How can a binder grip a surface where exposed hydrophobic side chains lie among polar loops and acidic helices? It has to cover the greasy patches while finding partners for the polar groups it takes away from water. That is the problem for a nanobody (VHH) directed at this site on the recombination enhancement, RecA-dependent nuclease from Oxalobacteraceae. Every structure and binding effect described here is a computational prediction, not a measurement.

The target sequence is MKRSSTVAEKRHMQRVAEMGCIVCSHIYDHKDTPAQVHHVRVNHGWGRSSHFMTIPLCVEHHTGKTGVHSMGRDEFESLHGYSELRLLEIVQDKLGVN

The starting nanobody is QVQLVESGGGLVQAGGSLRLSCAASGFTRSILIRYWYRQAPGKEREWVAAINLNNGDAEYADSVKGRFTISRDNAKNTVYLQMNSLKPEDTAVYYCYVVRGEEYWGQGTQVTVSA

The predicted pose of the binder on its target:
Amino acid sequence: MKRSSTVAEKRHMQRVAEMGCIVCSHIYDHKDTPAQVHHVRVNHGWGRSSHFMTIPLCVEHHTGKTGVHSMGRDEFESLHGYSELRLLEIVQDKLGVN
Amino acid sequence: QVQLVESGGGLVQAGGSLRLSCAASGFTRSILIRYWYRQAPGKEREWVAAINLNNGDAEYADSVKGRFTISRDNAKNTVYLQMNSLKPEDTAVYYCYVVRGEEYWGQGTQVTVSA
């Protein structure tokens, strides 16, 4: 089959993961929490979003009880004060500006 | 005011080619990534391609890899989608997309691929 990520895609996702959880660090001032790569889904379509549309979330904020997959996007934003798109902006600014 | 304007769509026979353009204007912050999406009749929008405007790194959906090429001209604040070996399944409205805190969509350009 095909479907392998390019070197650039894999490097980008590595850089995202290496930031640590963006919710822990940016919202709760807790640095270096190990993170998984979460693809921010555009609500206008099926299928995978671009690997550039990724943010780092720890297990709790990814799939845990206060995580985006468990709560859904609206409740996640209500609880943490930031949408996925705002977190994506923060991540891209930190990675893209450097 | 922020604008994304697509152009270059049209009617083409299967196996043919088209080149789409997306010009951006009115953004006060640097655009980092530019995306192409498409929406076929009766379906939801799907991601097609993306390009990192700083270094030119490109990414493609599996359904278009090897047939489509995204490129940029930063001096013109414009990205392109070169579509080769077009199939009827590529028939859709193609949208330019930017996300910078908020989502920005162009008006779309129709691509129709006849059998």

Residues are numbered sequentially along each chain, without an antibody numbering scheme. At the start, the binder's CDR loops and framework together cover the target stretch from Val42 to Met53, while binder Arg29 and Arg100 form salt bridges with target Glu89 and Asp93. Each mutant is made from the best design so far, the incumbent, and compared with it.

The first mutant is E59Y, in CDR2. Binder Glu59 hydrogen-bonds to target Ser50 and the backbone of His51, but lies against the like-charged target Glu9. For binding to the target, E59Y is predicted to be strongly detrimental. The modelling finds no reliable placement for this mutant, so there are no contacts to interpret. The ring may simply be too bulky here.

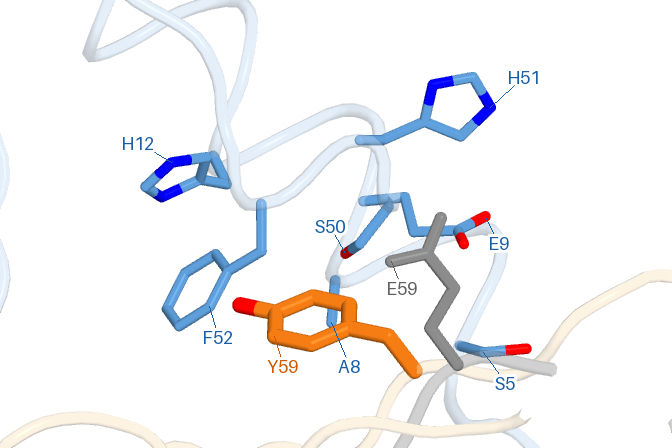
E59Y is shown with the old side chain in gray, the new one in orange and target residues, including Glu9, Ser50 and His51, in blue. Each close-up shows one of several predicted models, with close polar atoms joined by dashes; some don't hold up in repeat predictions, and the text doesn't count them.

E59D shortens the same glutamate, beside target Glu9, Ser50 and His51, by one methylene. Following E59D, the target is expected to be bound better than by the incumbent. Asp59 keeps the hydrogen bonds, remains near Glu9 and adds contact with target Phe52, while the backbone of binder Arg45 gains a hydrogen bond to target Asn43. The shorter chain plausibly holds its carboxylate against the loop with less flexibility to lose. E59D is carried forward.

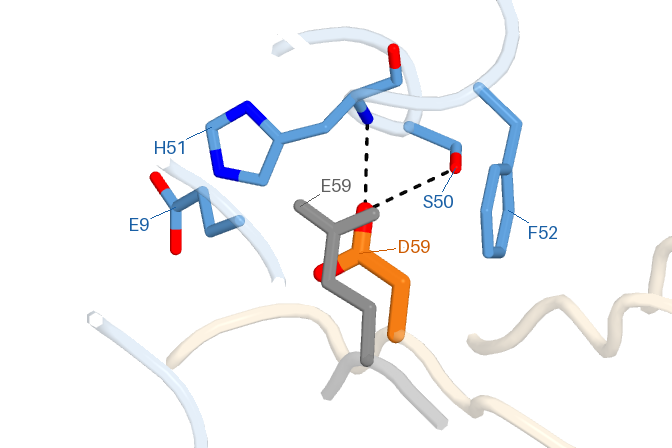
E59D is shown with target Glu9, Ser50, His51 and Phe52.

N54G removes a CDR2 side chain that only grazes target Gly96. In terms of predicted binding, it leaves the binder about on par with the incumbent. Gly54 makes similarly faint contact with target Val97, suggesting that little is at stake here in this design. Asn54 stays.

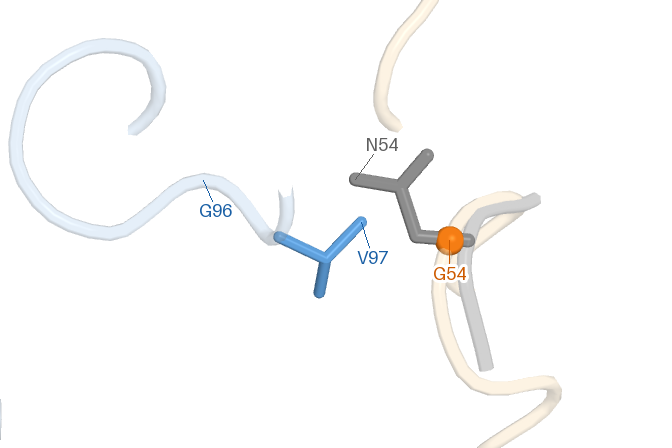
N54G is shown beside target Gly96 and Val97.

S30P+A58T replaces one residue in CDR1 and one in CDR2, neither in sustained contact with the target. In this mutant, computed target binding is enhanced. Pro30 also has no lasting partner, and Thr58 just brushes target Ser5, His51 and Phe52. Binder Leu32 and Ile33 now rest against target Val97, although hydrogen bonds from binder Tyr35 to target Gln92 and from the binder Gly101 backbone to target Glu89 disappear. Proline restricts the backbone and might settle CDR1, but neither replacement can be credited separately. Both are carried forward.

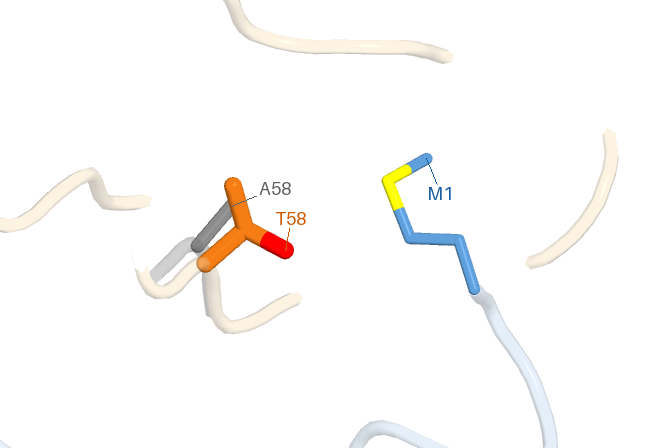
A58T, from S30P+A58T, is shown with target Met1.

L32S puts a small polar residue in place of the CDR1 leucine lying against target Gln92 and Val97. Following L32S, this binder is predicted to bind the target more strongly. Ser32 hydrogen-bonds to the backbone of target Val97 and, through its own backbone, to target Asn98. Binder Asn54 now bonds to the Val97 backbone too, and binder Arg100 trades its salt bridge with target Glu89 for packing against Glu89 and Asn98. Serine probably lets the polar groups at the end of the target chain come close enough to find partners. This mutant becomes the incumbent.

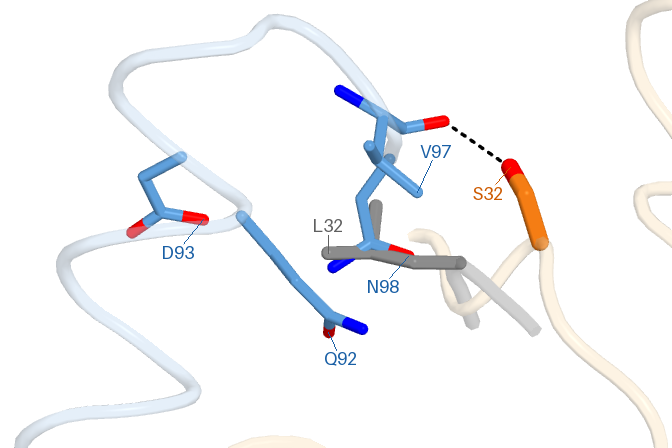
L32S is shown with target Gln92, Asp93, Val97 and Asn98.

Consider D59E+R100K, which preserves both charges. Binder Asp59 sits against the target loop from Ser50 to Phe52, and Arg100, in CDR3, touches target Glu89 and Asn98 and pairs with Asp93. Together the replacements greatly worsen predicted binding. Glu59 retains hydrogen bonds to the loop but loses Phe52, Lys100 retains the salt bridge but loses Asn98, and binder Glu44 leaves target Trp46. Charge alone is apparently insufficient, though this mutant cannot apportion the blame.

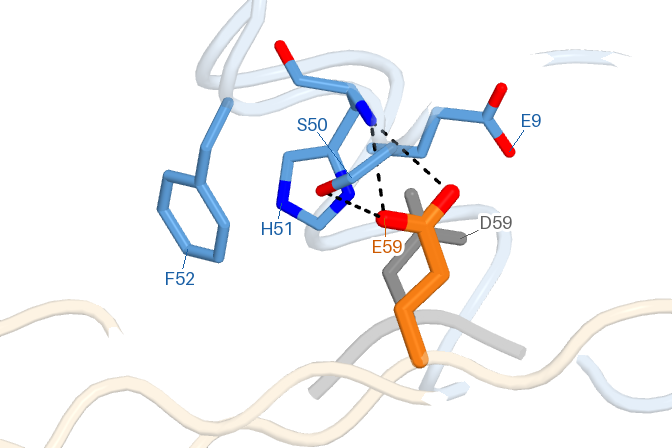
D59E, from D59E+R100K, is shown with target Glu9, Ser50, His51 and Phe52.

R29Y+S32I alters two CDR1 residues: Arg29, salt-bridged to target Glu89, and Ser32, hydrogen-bonded to target Val97 and Asn98. For binding to the target, the pair is computed to be highly detrimental. Tyr29 finds no stable partner, Ile32 merely skims target Gly96, and binder Asn54 loses its bond to Val97. Losing either the salt bridge or the hydrogen bonds could account for the result.

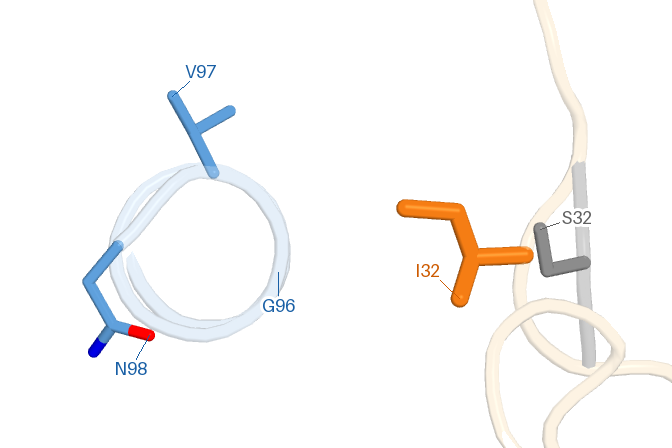
S32I, from R29Y+S32I, is shown with target Gly96, Val97 and Asn98.

S32N+Y97R changes that same serine together with binder Tyr97, a CDR3 residue that covers target Val42. Following these replacements, the target is expected to be bound far worse than by the incumbent. Asn32 hardly engages target Val97 and Asn98, and Arg97 makes only glancing contact with target Val42 and Met53. Binder Tyr37 also loses Val42. Asparagine may not reproduce serine's geometry, and a charged arginine may suit the hydrophobic patch poorly, but the two effects are not separated.

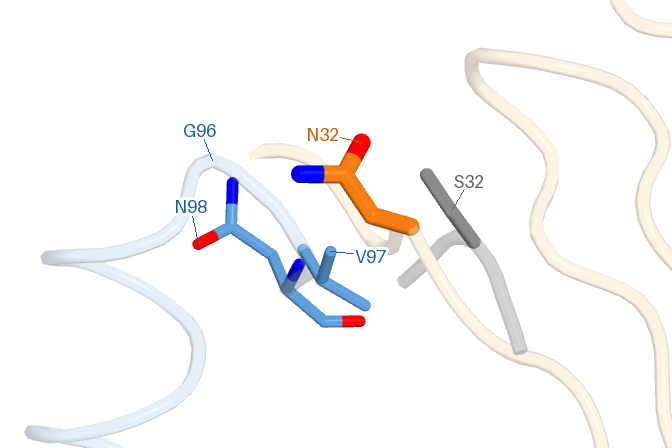
S32N, from S32N+Y97R, is shown with target Gly96, Val97 and Asn98.

D59E alone lengthens the binder aspartate that lies against target Ser50, His51 and Phe52. In terms of modelled binding, it makes the binder far inferior to the incumbent. Glu59 keeps the hydrogen bonds and even gains a salt bridge with target Arg48, but it presses against target Glu9 and gives up Phe52. A snug fit seems to matter more than an added ion pair. Because D59E is so costly by itself, the earlier double mutant says little about R100K.

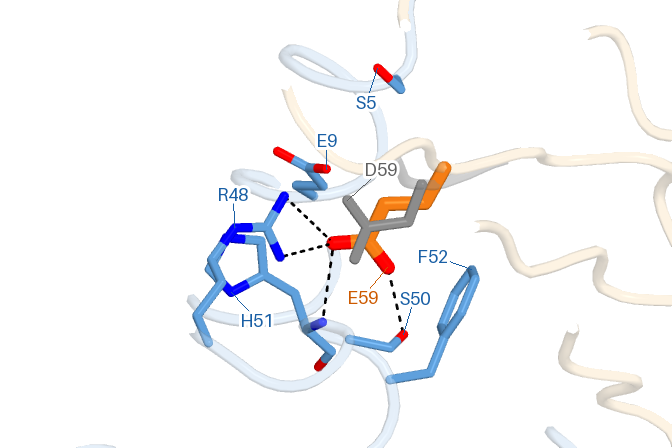
D59E is shown with target Glu9, Arg48, Ser50, His51 and Phe52.

S32F+N52D replaces the serine bonded to target Val97 and Asn98, along with a CDR2 asparagine in marginal contact with target Phe52 and Val97. Predicted target binding is sharply diminished in this mutant. No dependable structure of the complex emerges, so contacts cannot explain the loss. Crowding by the ring and burial of the new charge are both possible.

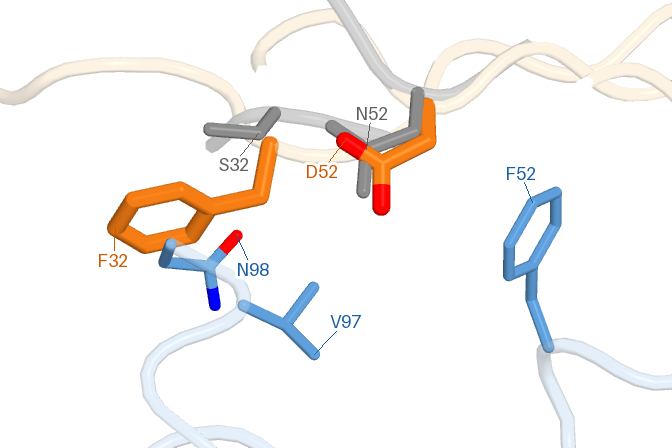
S32F+N52D is laid onto the earlier design's pose, with target Phe52, Val97 and Asn98.

D59M substitutes a flexible, uncharged side chain for the aspartate that hydrogen-bonds to target Ser50 and His51 near Glu9. Following D59M, this binder is predicted to bind more weakly. Met59 lies against target Glu9, His51 and Phe52 without those hydrogen bonds. Keeping Phe52 and removing the charge repulsion may explain why the penalty is smaller than for glutamate.

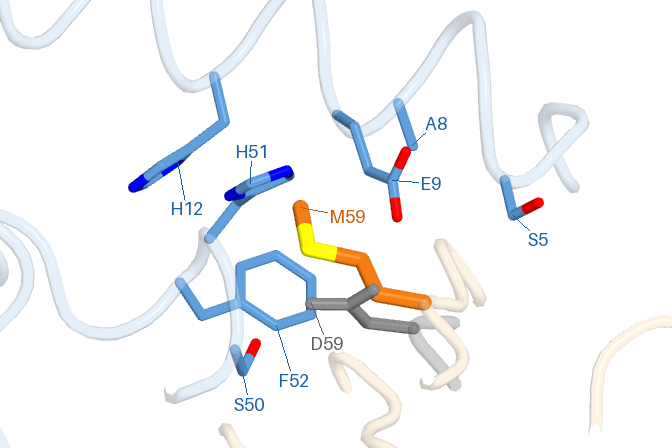
D59M is shown among target residues including Glu9, Ser50, His51 and Phe52.

Consider D59N, which turns the carboxylate facing target Ser50 and His51 into an amide of nearly equal size. It worsens computed binding greatly. The binder shifts on the target, and Asn59 bonds to the backbone of target Val97 instead. Binder Ile33 loses target Phe52, binder Tyr35 loses target Ser50, and binder Arg29 approaches the like-charged target Arg86. The short carboxylate, a stronger hydrogen-bond acceptor than the amide, may help hold the whole interface in register.

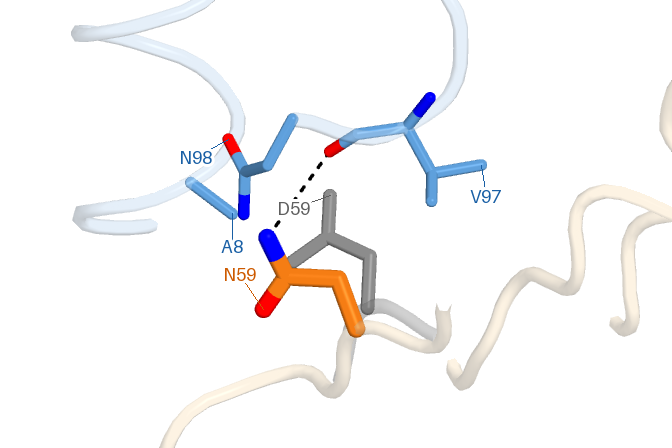
D59N is shown with the old binder laid onto the new pose, alongside target Ala8, Val97 and Asn98.

I33L moves the branch point of the CDR1 side chain that touches target Phe52 and Val97. For binding to the target, I33L is predicted to be roughly neutral. Leu33 reaches both residues, so either aliphatic shape appears to serve. The incumbent keeps Ile33.

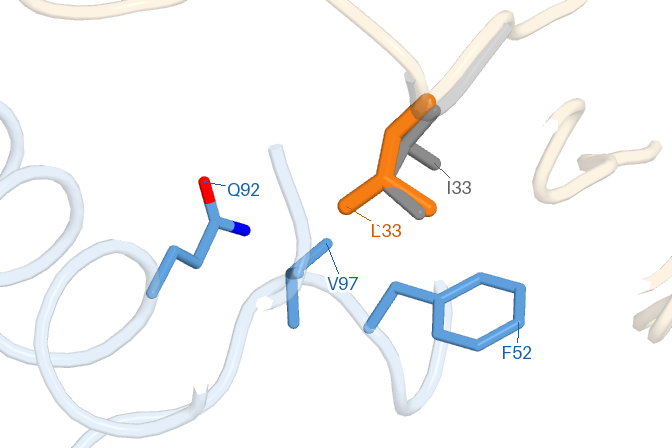
I33L is shown with target Phe52, Gln92 and Val97.

I31L makes the same exchange at a CDR1 residue that only brushes target Asn98. Following I31L, the target is expected to be bound far worse than by the incumbent. Leu31 has no persistent target contact, and the backbone of neighbouring Ser32 loses its bond to Asn98. New interactions of binder Arg100 and Gly101 with target Glu89 do not compensate. Ile31 may act indirectly, by shaping the loop that presents Ser32.

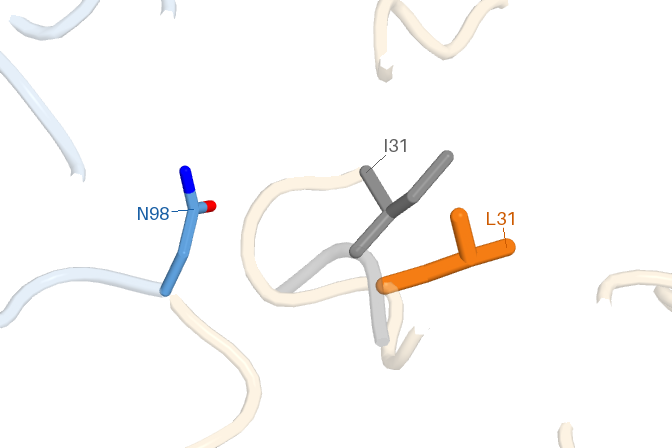
I31L is shown beside target Asn98.

I31Y+D59Q changes both the isoleucine near target Asn98 and the aspartate on the target's Ser50 to Phe52 loop. In terms of predicted binding, the result is far inferior to the incumbent. Gln59 hydrogen-bonds to Ser50 and the backbones of His51 and Phe52, but Tyr31 has no lasting partner. Binder Ser32 again loses Asn98, and binder Asp57 loses target Ala8. The resemblance to I31L suggests a disturbed CDR1, although the longer glutamine may also contribute.

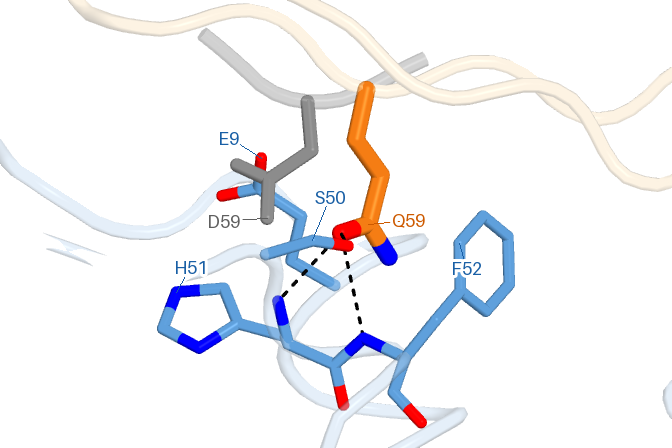
D59Q, from I31Y+D59Q, is shown with target Glu9, Ser50, His51 and Phe52.

I31V+D59T puts small, beta-branched residues at those same positions, next to target Asn98 and the Ser50 loop respectively. Here modelled target binding is greatly diminished. The mutant cannot be placed on the target with any certainty, which leaves both the cause and each replacement's share unresolved.

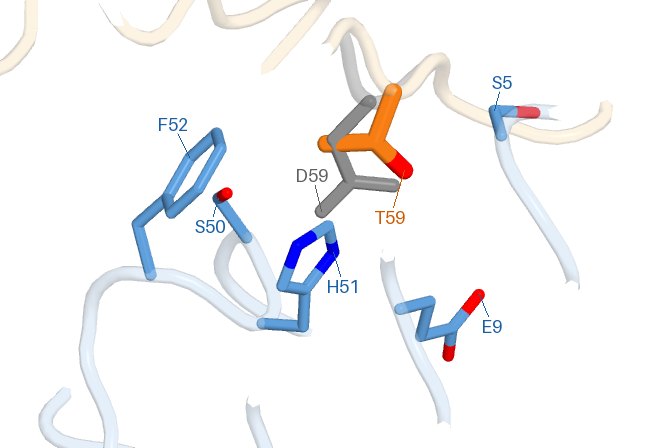
D59T, from I31V+D59T, is laid onto the earlier design's pose, with target Glu9, Ser50, His51 and Phe52.

The best design overall is therefore S30P+L32S+A58T+E59D. It is predicted to bind far better than the starting nanobody, and its interface is modelled with confidence.

Its sequence is QVQLVESGGGLVQAGGSLRLSCAASGFTRPISIRYWYRQAPGKEREWVAAINLNNGDTDYADSVKGRFTISRDNAKNTVYLQMNSLKPEDTAVYYCYVVRGEEYWGQGTQVTVSA

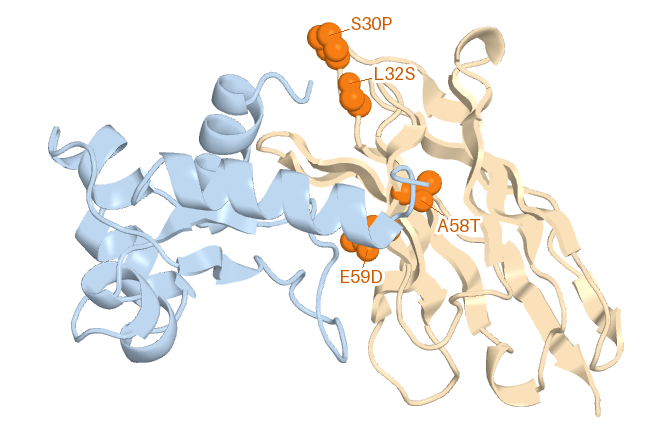
The final complex is shown with the target in pale blue, the binder in pale orange and the side chains that differ from the start as orange spheres.

For this target, the predictions favor short polar side chains at two places around a largely hydrophobic contact surface. At binder position 59 they favor aspartate, which hydrogen-bonds to target Ser50 and His51 while touching Phe52, despite the nearby Glu9. Glutamate, methionine, asparagine and tyrosine all fare worse. At binder position 32 they favor serine over leucine, for its apparent fit to target Val97 and Asn98. Other larger residues there fare badly too, though each comes with a second replacement. Binder Ile31 is best retained despite its scant contact, and Pro30 and Thr58 are supported only as a pair.

The rest of the modelled interface has binder Tyr37, Tyr97 and Trp105 around target Val42, binder Ile33, Tyr35 and Ala50 on target Phe52, and binder Arg29 and Arg100 paired with target Glu89 and Asp93. Leucine serves about equally at position 33. The others are not tested singly, so keeping their hydrophobic or positive character is the cautious choice. Above all, the predictions warn against lengthening or neutralizing binder Asp59 and against disturbing the loop around Ser32, even with replacements that look conservative.